Minibinder variants against the UPF0303 protein CLV28_1370

A tryptophan is the landmark of this site on CLV28_1370, a UPF0303 protein from Actinomycetes. The first helix of a 64-residue minibinder lies against its ring.

Target sequence, possibly one domain of the protein: MPAPEPQTLEHVENELRELTFTTFTHEDAWRLGCLLVEMATEREHPVAIDVRRGHQQVFHAALEGSTPDNDSWIVRKVRVVERFGAASYVMNLRAQARGVSFTEWQQLPWQEYAAAGGAVPVVVEGVGPVGVVTVSGLRQEEDHALVVEAMRIHMAGEQD

Starting binder: MSQERANAFMDLFYQAVALGKTDEEIAEMITERFSKDELEAMRKKAENHGENRMYKILKAILSQ

Structure prediction before any mutation:
């Protein structure tokens, strides 16, 4: 597989720049988790879903067909977001643009960090990053896309 | 492929990378220790998670 094209990374970064929440309470986190469960269930996705606010796991669901390995991927994807302030897919694409694996590039243990799409920071306007929404169980770009879709739907519901 | 075997593959792979092994050296090391079915399972995992160097090495092994 060739290195990602610059427009792919730029496209994802632009997409994420538009995902700024007005608020992110425990209720918001729970509702977003429930939305992801509803979407993934309808689509029969064998995924695990995790929503964190600060250092607290507010929501976690393991859908039919998911495994304990998915929980491990969630934790490792979350660590990437927390350390780098960027979605795990963005860090994957940045590594690809450099022609090296994330693990080789950052020299971080593969057991603790996984730069694969599916973990997206929650950014609140005027505050900054306050949480992480994560899906694990599909191809990395699909895990990422599901999170982004759910965030857009949630944010549309924030409007009057 | 068991999770224990997958983790052993990842350990071997990234130990070799840390030692500065070439793609050819890594290919030889993993082919000696893992079955064709296990290498195919790891190729799919590498593809799904964007592990591009690993994917390239595994694809080369499995396409020969």
């Amino acid at each position: 597989m060739p290195a990602p094209e610059p427009q792919t990374l730029e496209h994802v970064e632009n997409e994420l720049r538009e995902l700024t929440f007005t608020t992110f309470t425990h209720e918001d986190a729970w509702r977003l988790g429930c939305l992801l469960v509803e979407m993934a269930t309808e689509r029969e996705h064998p995924v695990a879903i995790d929503v964190r606010r600060g250092h607290q796991q507010v929501f976690h669901a393991a859908l039919e067909g998911s495994t304990p390995d998915n929980d491990s991927w969630i934790v490792r994807k979350v660590r990437v977001v927390e350390r780098f302030g960027a979605a795990s897919y963005v860090m994957n694409l940045r590594a690809q643009a450099r022609g090296v694996s994330f693990t080789e590039w950052q020299q971080l243990p593969w057991q603790e960090y996984a730069a694969a799409g599916g973990a997206v920071p929650v950014v609140v306007e005027g505050v900054g990053p306050v949480g992480v929404v994560t899906v694990s169980g599909l191809r990395q770009e699909e895990d990422h896309a599901l999170v982004v879709e759910a965030m857009r739907i949630h944010m549309a519901g924030e409007q009057d | 492929m068991s999770q224990e075997r997958a983790n052993a593959f990842m350990d071997l792979f990234y130990q070799a990378v840390a030692l500065g092994k070439t793609d050819e050296e890594i290919a030889e090391m993993i082919t000696e220790r893992f079955s064709k079915d296990e290498l195919e399972a790891m190729r799919k995992k590498a593809e799904n998670h964007g592990e591009n160097r690993m994917y390239k090495i595994l694809k080369a092994i499995l396409s020969q």

That tryptophan is target W110, which binder N7, M10, D11 and Y14 surround at the start. Helix 3 reaches target D69, W73, N92 and Q140, while helix 4 meets target Q96 and E104. All structures and outcomes here come from comparing computed models, not from measurement.

Residues belong to the binder unless marked as the target's. Each variant is built on the best design so far, called the reference, and its changes carry forward only if it becomes the new reference.

1. N7→F/V17→I/E47→Q/R53→K. N7 rests on target W110, V17 and R53 meet target E104, and E47 grazes target R139. Predicted affinity is lower. F7 and I17 keep the packing and K53 keeps the salt bridge, but Q47 has no stable partner. Removing a negative charge near target R139 may contribute, though the changes cannot be separated.

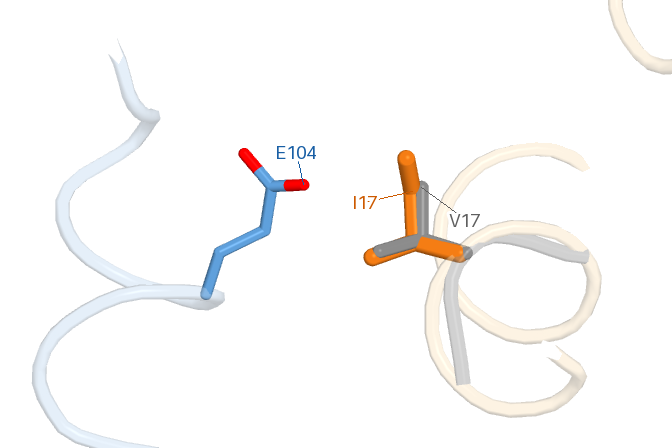
V17→I beside target E104, with the old side chain in gray, the new one in orange and the target in blue. Dashes in these pictures mark polar contacts in a single prediction; the text counts only contacts that most of the models share.

2. N7→Y/E47→D. N7 in helix 1 lies against target W110, and E47 in helix 3 only brushes target R139. The variant comes out ahead in the prediction and becomes the reference. Y7 keeps the ring contact and hydrogen-bonds to target D69, while D47 forms a salt bridge with target R139. The shorter acid seems to place its charge better, but either change could supply the gain.

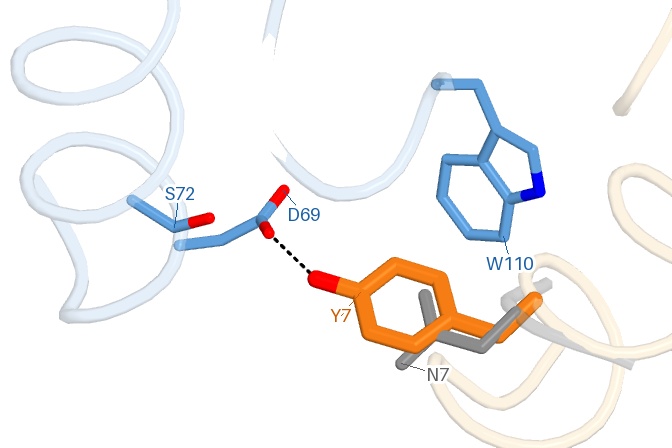
N7→Y with target D69, S72 and W110.

3. Y14→L/G50→S. Y14 covers target S101, T103 and W110 and hydrogen-bonds to the serine. G50, in a loop, makes a backbone hydrogen bond with target N92. By the model, this variant is far less likely to bind. It has no reliable placement on the target. Leucine may be too small to replace the ring, or the loop may need glycine's flexibility.

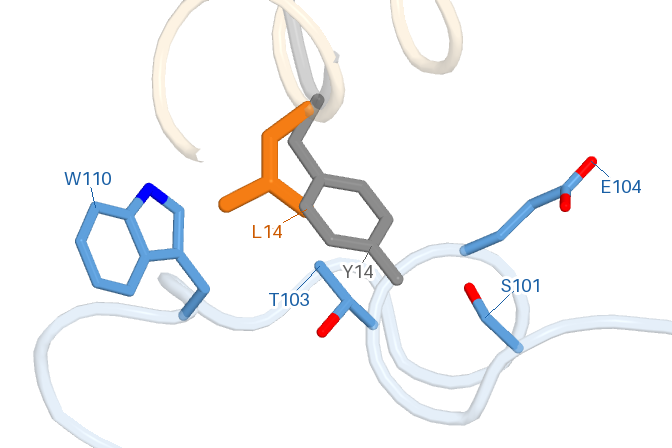
Y14→L, overlaid on the reference pose, with target S101, T103, E104 and W110.

4. Y7→N/D11→F. Both old residues lean on target W110, with Y7 hydrogen-bonding to target D69 and D11 to target W110 and Q111. The pair is predicted to destabilize the complex greatly. N7 and F11 make only glancing contact, and N48 loses a hydrogen bond to target R139. Phenylalanine cannot replace aspartate's hydrogen bonds, which is a plausible cause, although the reversal at position 7 may share in it.

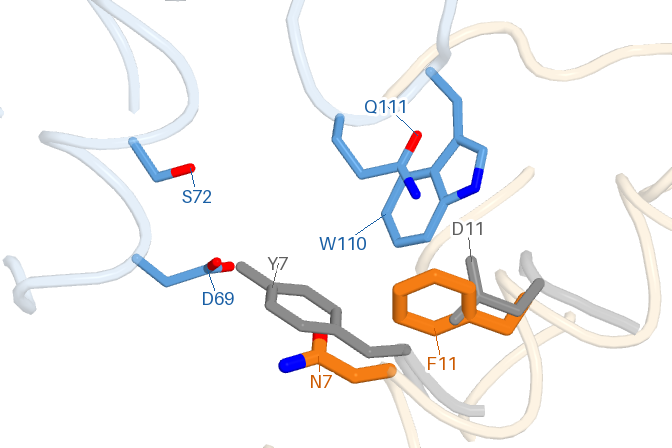
Y7→N/D11→F with target D69, S72, W110 and Q111.

5. D11→P. This change alone replaces the helix 1 aspartate bonded to target W110 and Q111. Predicted affinity is much lower. P11 still touches the tryptophan but makes neither bond. Y7 also leaves target W110, Y14 leaves target T103, and H49 loses its backbone bond with target N92. Proline probably distorts the helix as well as removing the polar contacts.

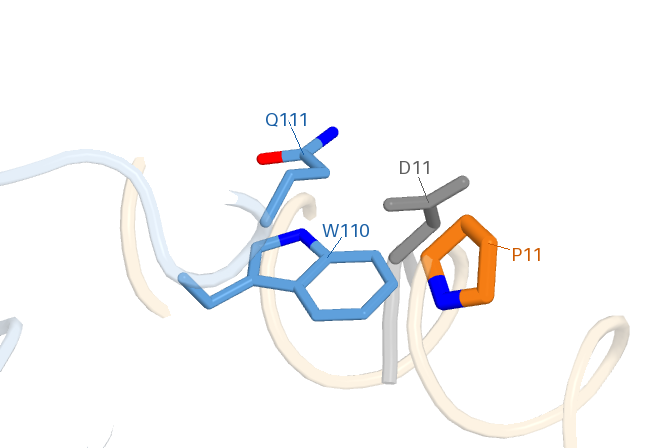
D11→P with target W110 and Q111.

6. N52→Y. N52 in helix 4 sits against target Q96 and hydrogen-bonds to it. The change is predicted to stabilize the complex, and Y52 enters the reference. The tyrosine contacts target M1, P4 and Q96 and hydrogen-bonds to target N92 and Q96. Y55 gains a bond to the backbone of target M1. This wider coverage apparently outweighs H49's lost contacts with target N92 and A116.

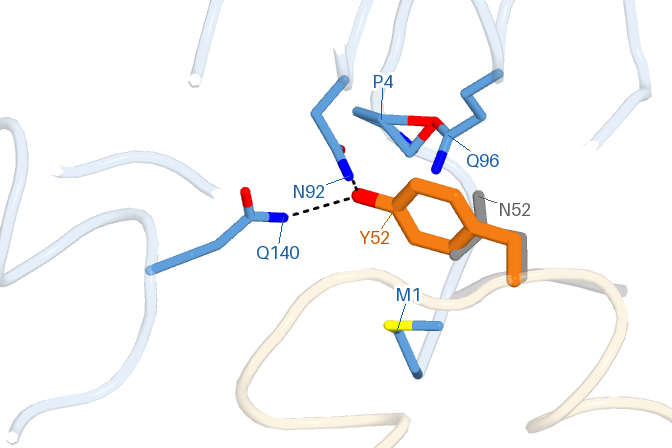
N52→Y among target M1, P4, N92, Q96 and Q140.

7. E51→I. E51, in the loop before helix 4, skims target M1 and S101. The variant falls behind in the prediction. I51 hardly reaches target W73, while K45 gains a salt bridge with target D69. These contacts do not explain the loss.

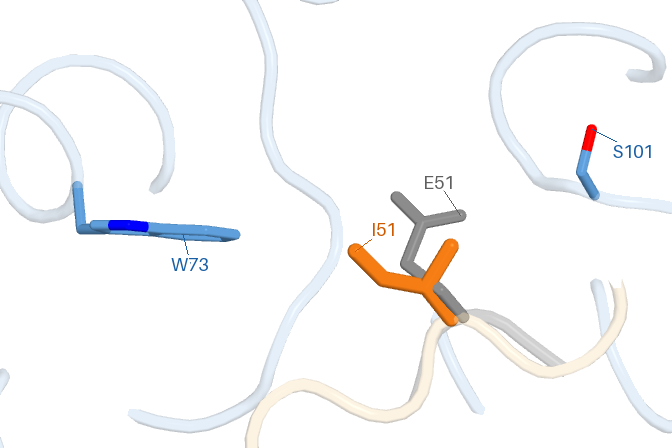
E51→I with target W73 and S101.

8. M10→Y/D47→E/Y52→F/L58→I. M10 lies on target W110, D47 meets target M1 and R139, Y52 bonds to target N92 and Q96, and L58 has no lasting contact. The model makes binding less likely. Y10 stays on the tryptophan, F52 shifts to target Q96, G99, V100 and S101, and I58 remains unengaged. E47 lacks the salt bridge to target R139, and N48 loses its bond there too, so releasing that arginine may be the cost.

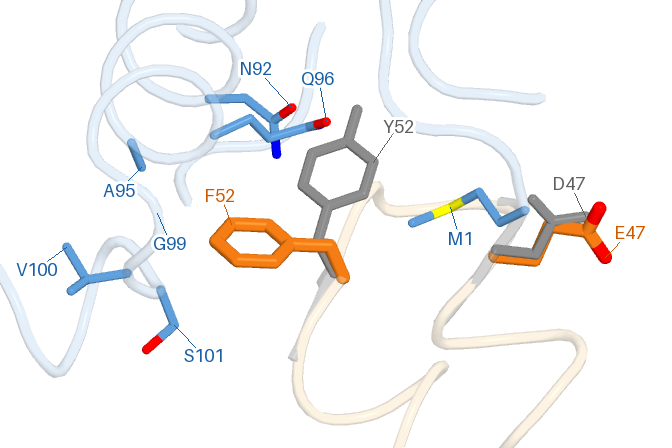
D47→E/Y52→F with target M1, N92, Q96, G99, V100 and S101.

9. D11→L/N48→E/R53→M/Y55→F. The old side chains all make polar contacts: D11 with target W110 and Q111, N48 with target R139, R53 with target E104, and Y55 with the backbone of target M1. Predicted affinity drops sharply. L11 retains only packing on the tryptophan, E48 only its backbone bond to target Q140, and M53 and F55 disengage. The combined loss of polar links is the likely reason.

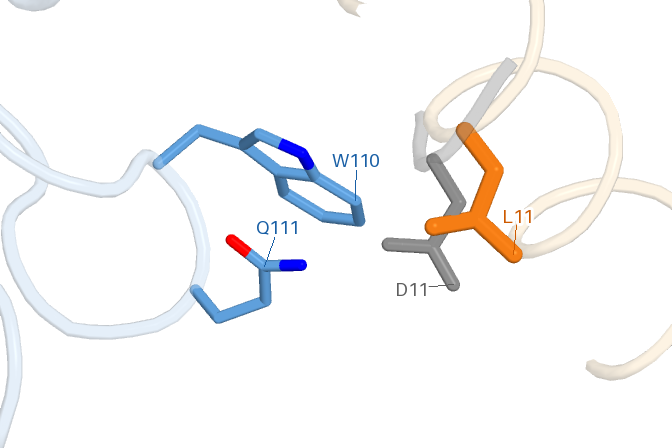
D11→L with target W110 and Q111.

10. H49→I/Y52→W. H49 in helix 3 rests on target W73, and Y52 spans target M1, P4, N92 and Q96. The prediction puts this variant behind the reference. I49 keeps its packing and adds a backbone bond with target N92, and K45 engages target D69 and W73. W52, however, touches only target Q96 and G99. The larger ring may fit less well, but its effect is not isolated.

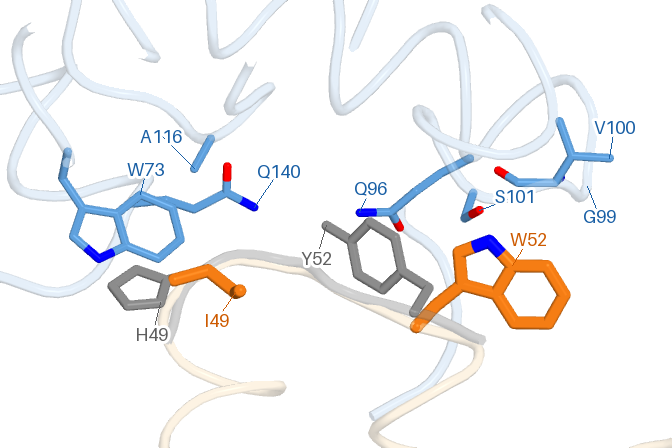
H49→I/Y52→W with target W73, Q96, G99 and nearby residues.

11. D11→A/K45→Y. D11 bonds to target W110 and Q111, while K45 in helix 3 is just within reach of target D69. A large destabilization is predicted. Y45 settles against target W73, but A11 scarcely meets target W110. As in the earlier replacements of D11, its missing hydrogen bonds are the leading suspect.

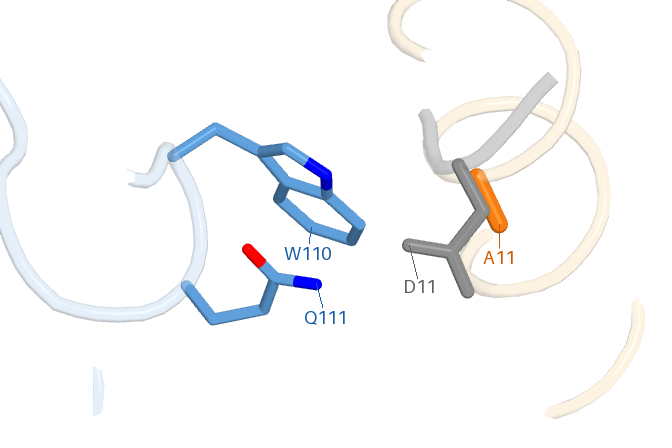
D11→A with target W110 and Q111.

12. Q3→R. Q3, near the start of helix 1, hydrogen-bonds to target D69. Predicted affinity is essentially unchanged, and the reference stands. R3 only grazes target D69 and S72, forming no salt bridge. The original bond seems to contribute little.

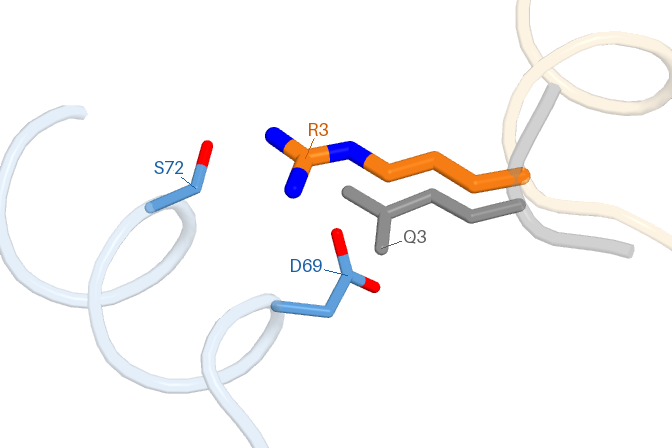
Q3→R with target D69 and S72.

13. M10→R. M10 in helix 1 presses against target W110. The variant comes out level in the prediction and is not kept. R10 touches both target W73 and W110, while D11 loses its packing and hydrogen bond with the latter. The gain and loss may cancel, or that bond may matter less than the one to target Q111.

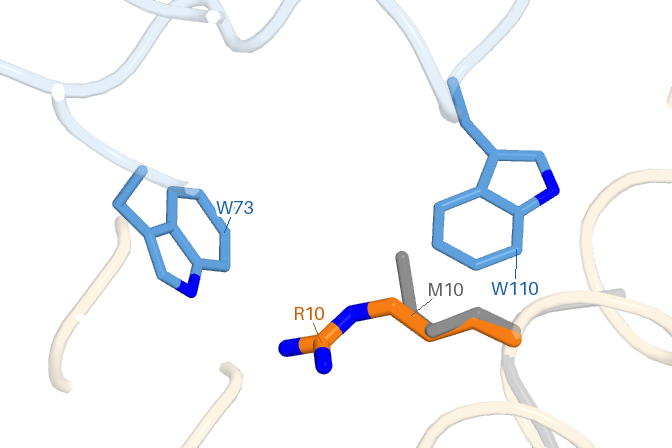
M10→R with target W73 and W110.

14. M10→R/K36→R/Y52→F/K56→N. M10 contacts target W110, Y52 contacts target M1, P4, N92 and Q96, and neither lysine has a regular partner on the target. Predicted affinity is higher, and all four changes pass into the reference. R10 again spans both tryptophans, and F52 lies across target A95, Q96, V100 and S101, a partly nonpolar patch that plausibly suits it. R36 stays clear and N56 brushes target M1, while D11 and N48 lose their bonds to target W110 and R139, respectively. Since R10 alone is neutral and F52 also occurs in variant 8, no single change can be credited.

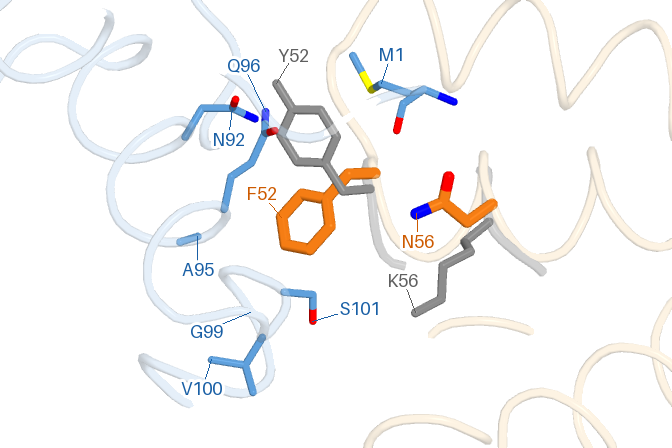
Y52→F/K56→N with target M1, A95, Q96, V100 and S101.

15. D47→L. D47 holds the salt bridge to target R139. By the model, the variant is less likely to bind. L47 rests on target M1 instead, and Y55 loses its bond to that residue's backbone. This single change supports the inference that a short acid suits position 47 better than nonpolar bulk.

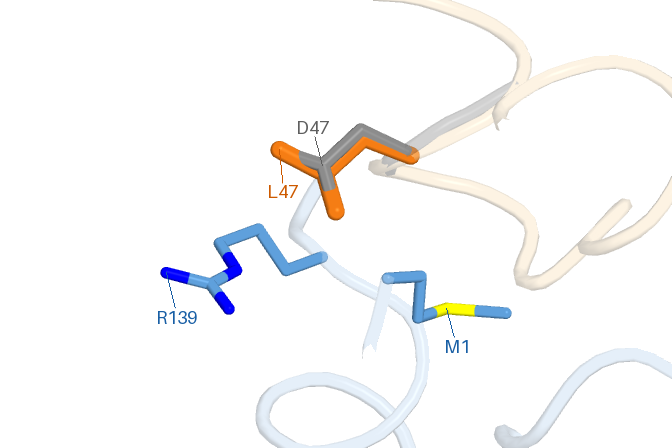
D47→L with target M1 and R139.

16. Y7→W/D11→H/V17→H/D47→Q. The old residues meet target W110, Q111, E104 and R139, respectively. The variant lands far behind in the prediction. W7 and H17 preserve the packing, and H17 adds a hydrogen bond to target S101, but H11 and Q47 make only marginal contact. Losing both acids probably outweighs the new bond.

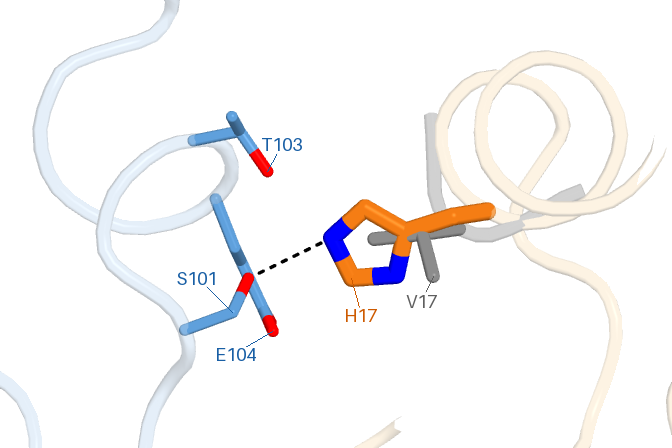
V17→H with target S101, T103 and E104.

17. Y7→D. The Y7 ring lies against target W110. Predicted stability is about the same, so Y7 stays. D7 still contacts the tryptophan, D11 regains its bond and packing there, and Q3 bonds to target D69 again. These recovered contacts may compensate for the missing ring.

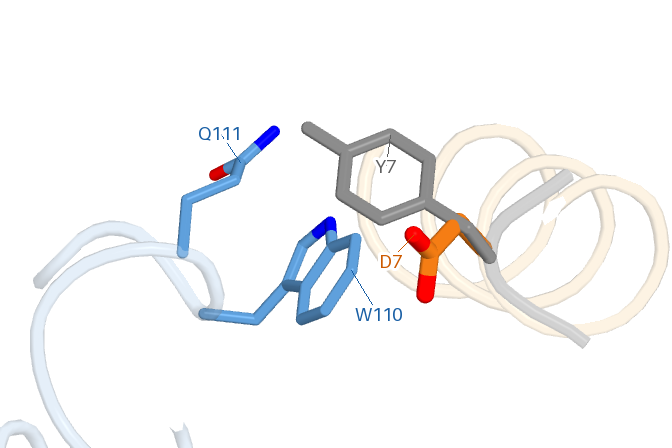
Y7→D with target W110 and Q111.

18. Q3→R/D47→R/H49→L/K59→M. Q3 touches target D69, D47 pairs with target R139, H49 sits on target W73, and K59 has no consistent contact. Binding is far less likely by the model, which finds no dependable arrangement of the complex. Repulsion between R47 and target R139 is a reasonable guess, but there are no contacts to check it against.

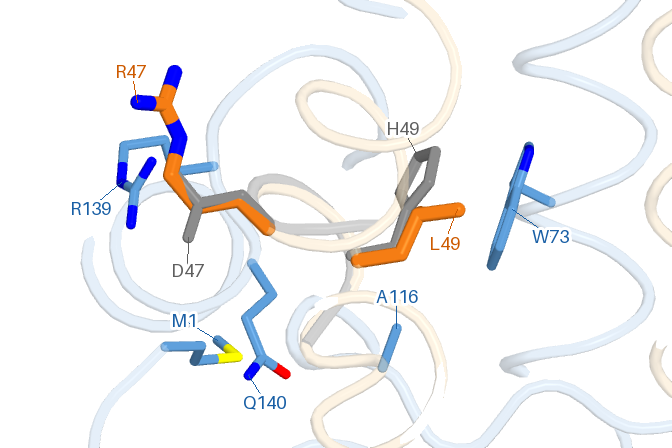
D47→R/H49→L, overlaid on the reference pose, with target M1, W73, A116, R139 and Q140.

The best design is variant 14, which differs from the start by N7→Y/M10→R/K36→R/E47→D/N52→F/K56→N. Its interface is modelled with confidence, and its predicted affinity is far higher than the starting binder's.

Final binder: MSQERAYAFRDLFYQAVALGKTDEEIAEMITERFSRDELEAMRKKADNHGEFRMYNILKAILSQ

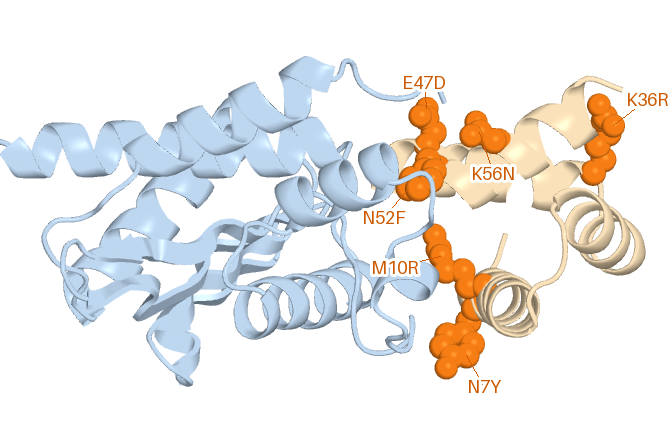
The whole final complex, with the target in pale blue, the binder in pale orange and side chains that differ from the start as orange spheres.

Against this target, the predictions favor two short acids: D11 hydrogen-bonded to target Q111, and D47 paired with target R139. Every variant lacking D11 falls far behind, although only proline is tested alone. They also favor tyrosine or phenylalanine at position 52, over target Q96 and its neighbors.

Around these, the favored design surrounds target W110 with Y7, R10 and Y14, places H49 on target W73, and meets target E104 with V17 and the positive charge of R53. N48, G50 and Y55 add hydrogen bonds involving backbone atoms, to target Q140, N92 and M1 respectively. Most of these positions change only in combinations, so their individual needs are less certain. There is more latitude at positions 3, 7 and 10, where single changes leave predicted affinity level.

The predictions disfavor proline or other nonpolar residues at position 11, a longer, neutral or positive side chain at 47, and isoleucine at 51. They also argue against replacing Y14 and G50 together, and against trading several polar contacts for hydrophobic side chains at once.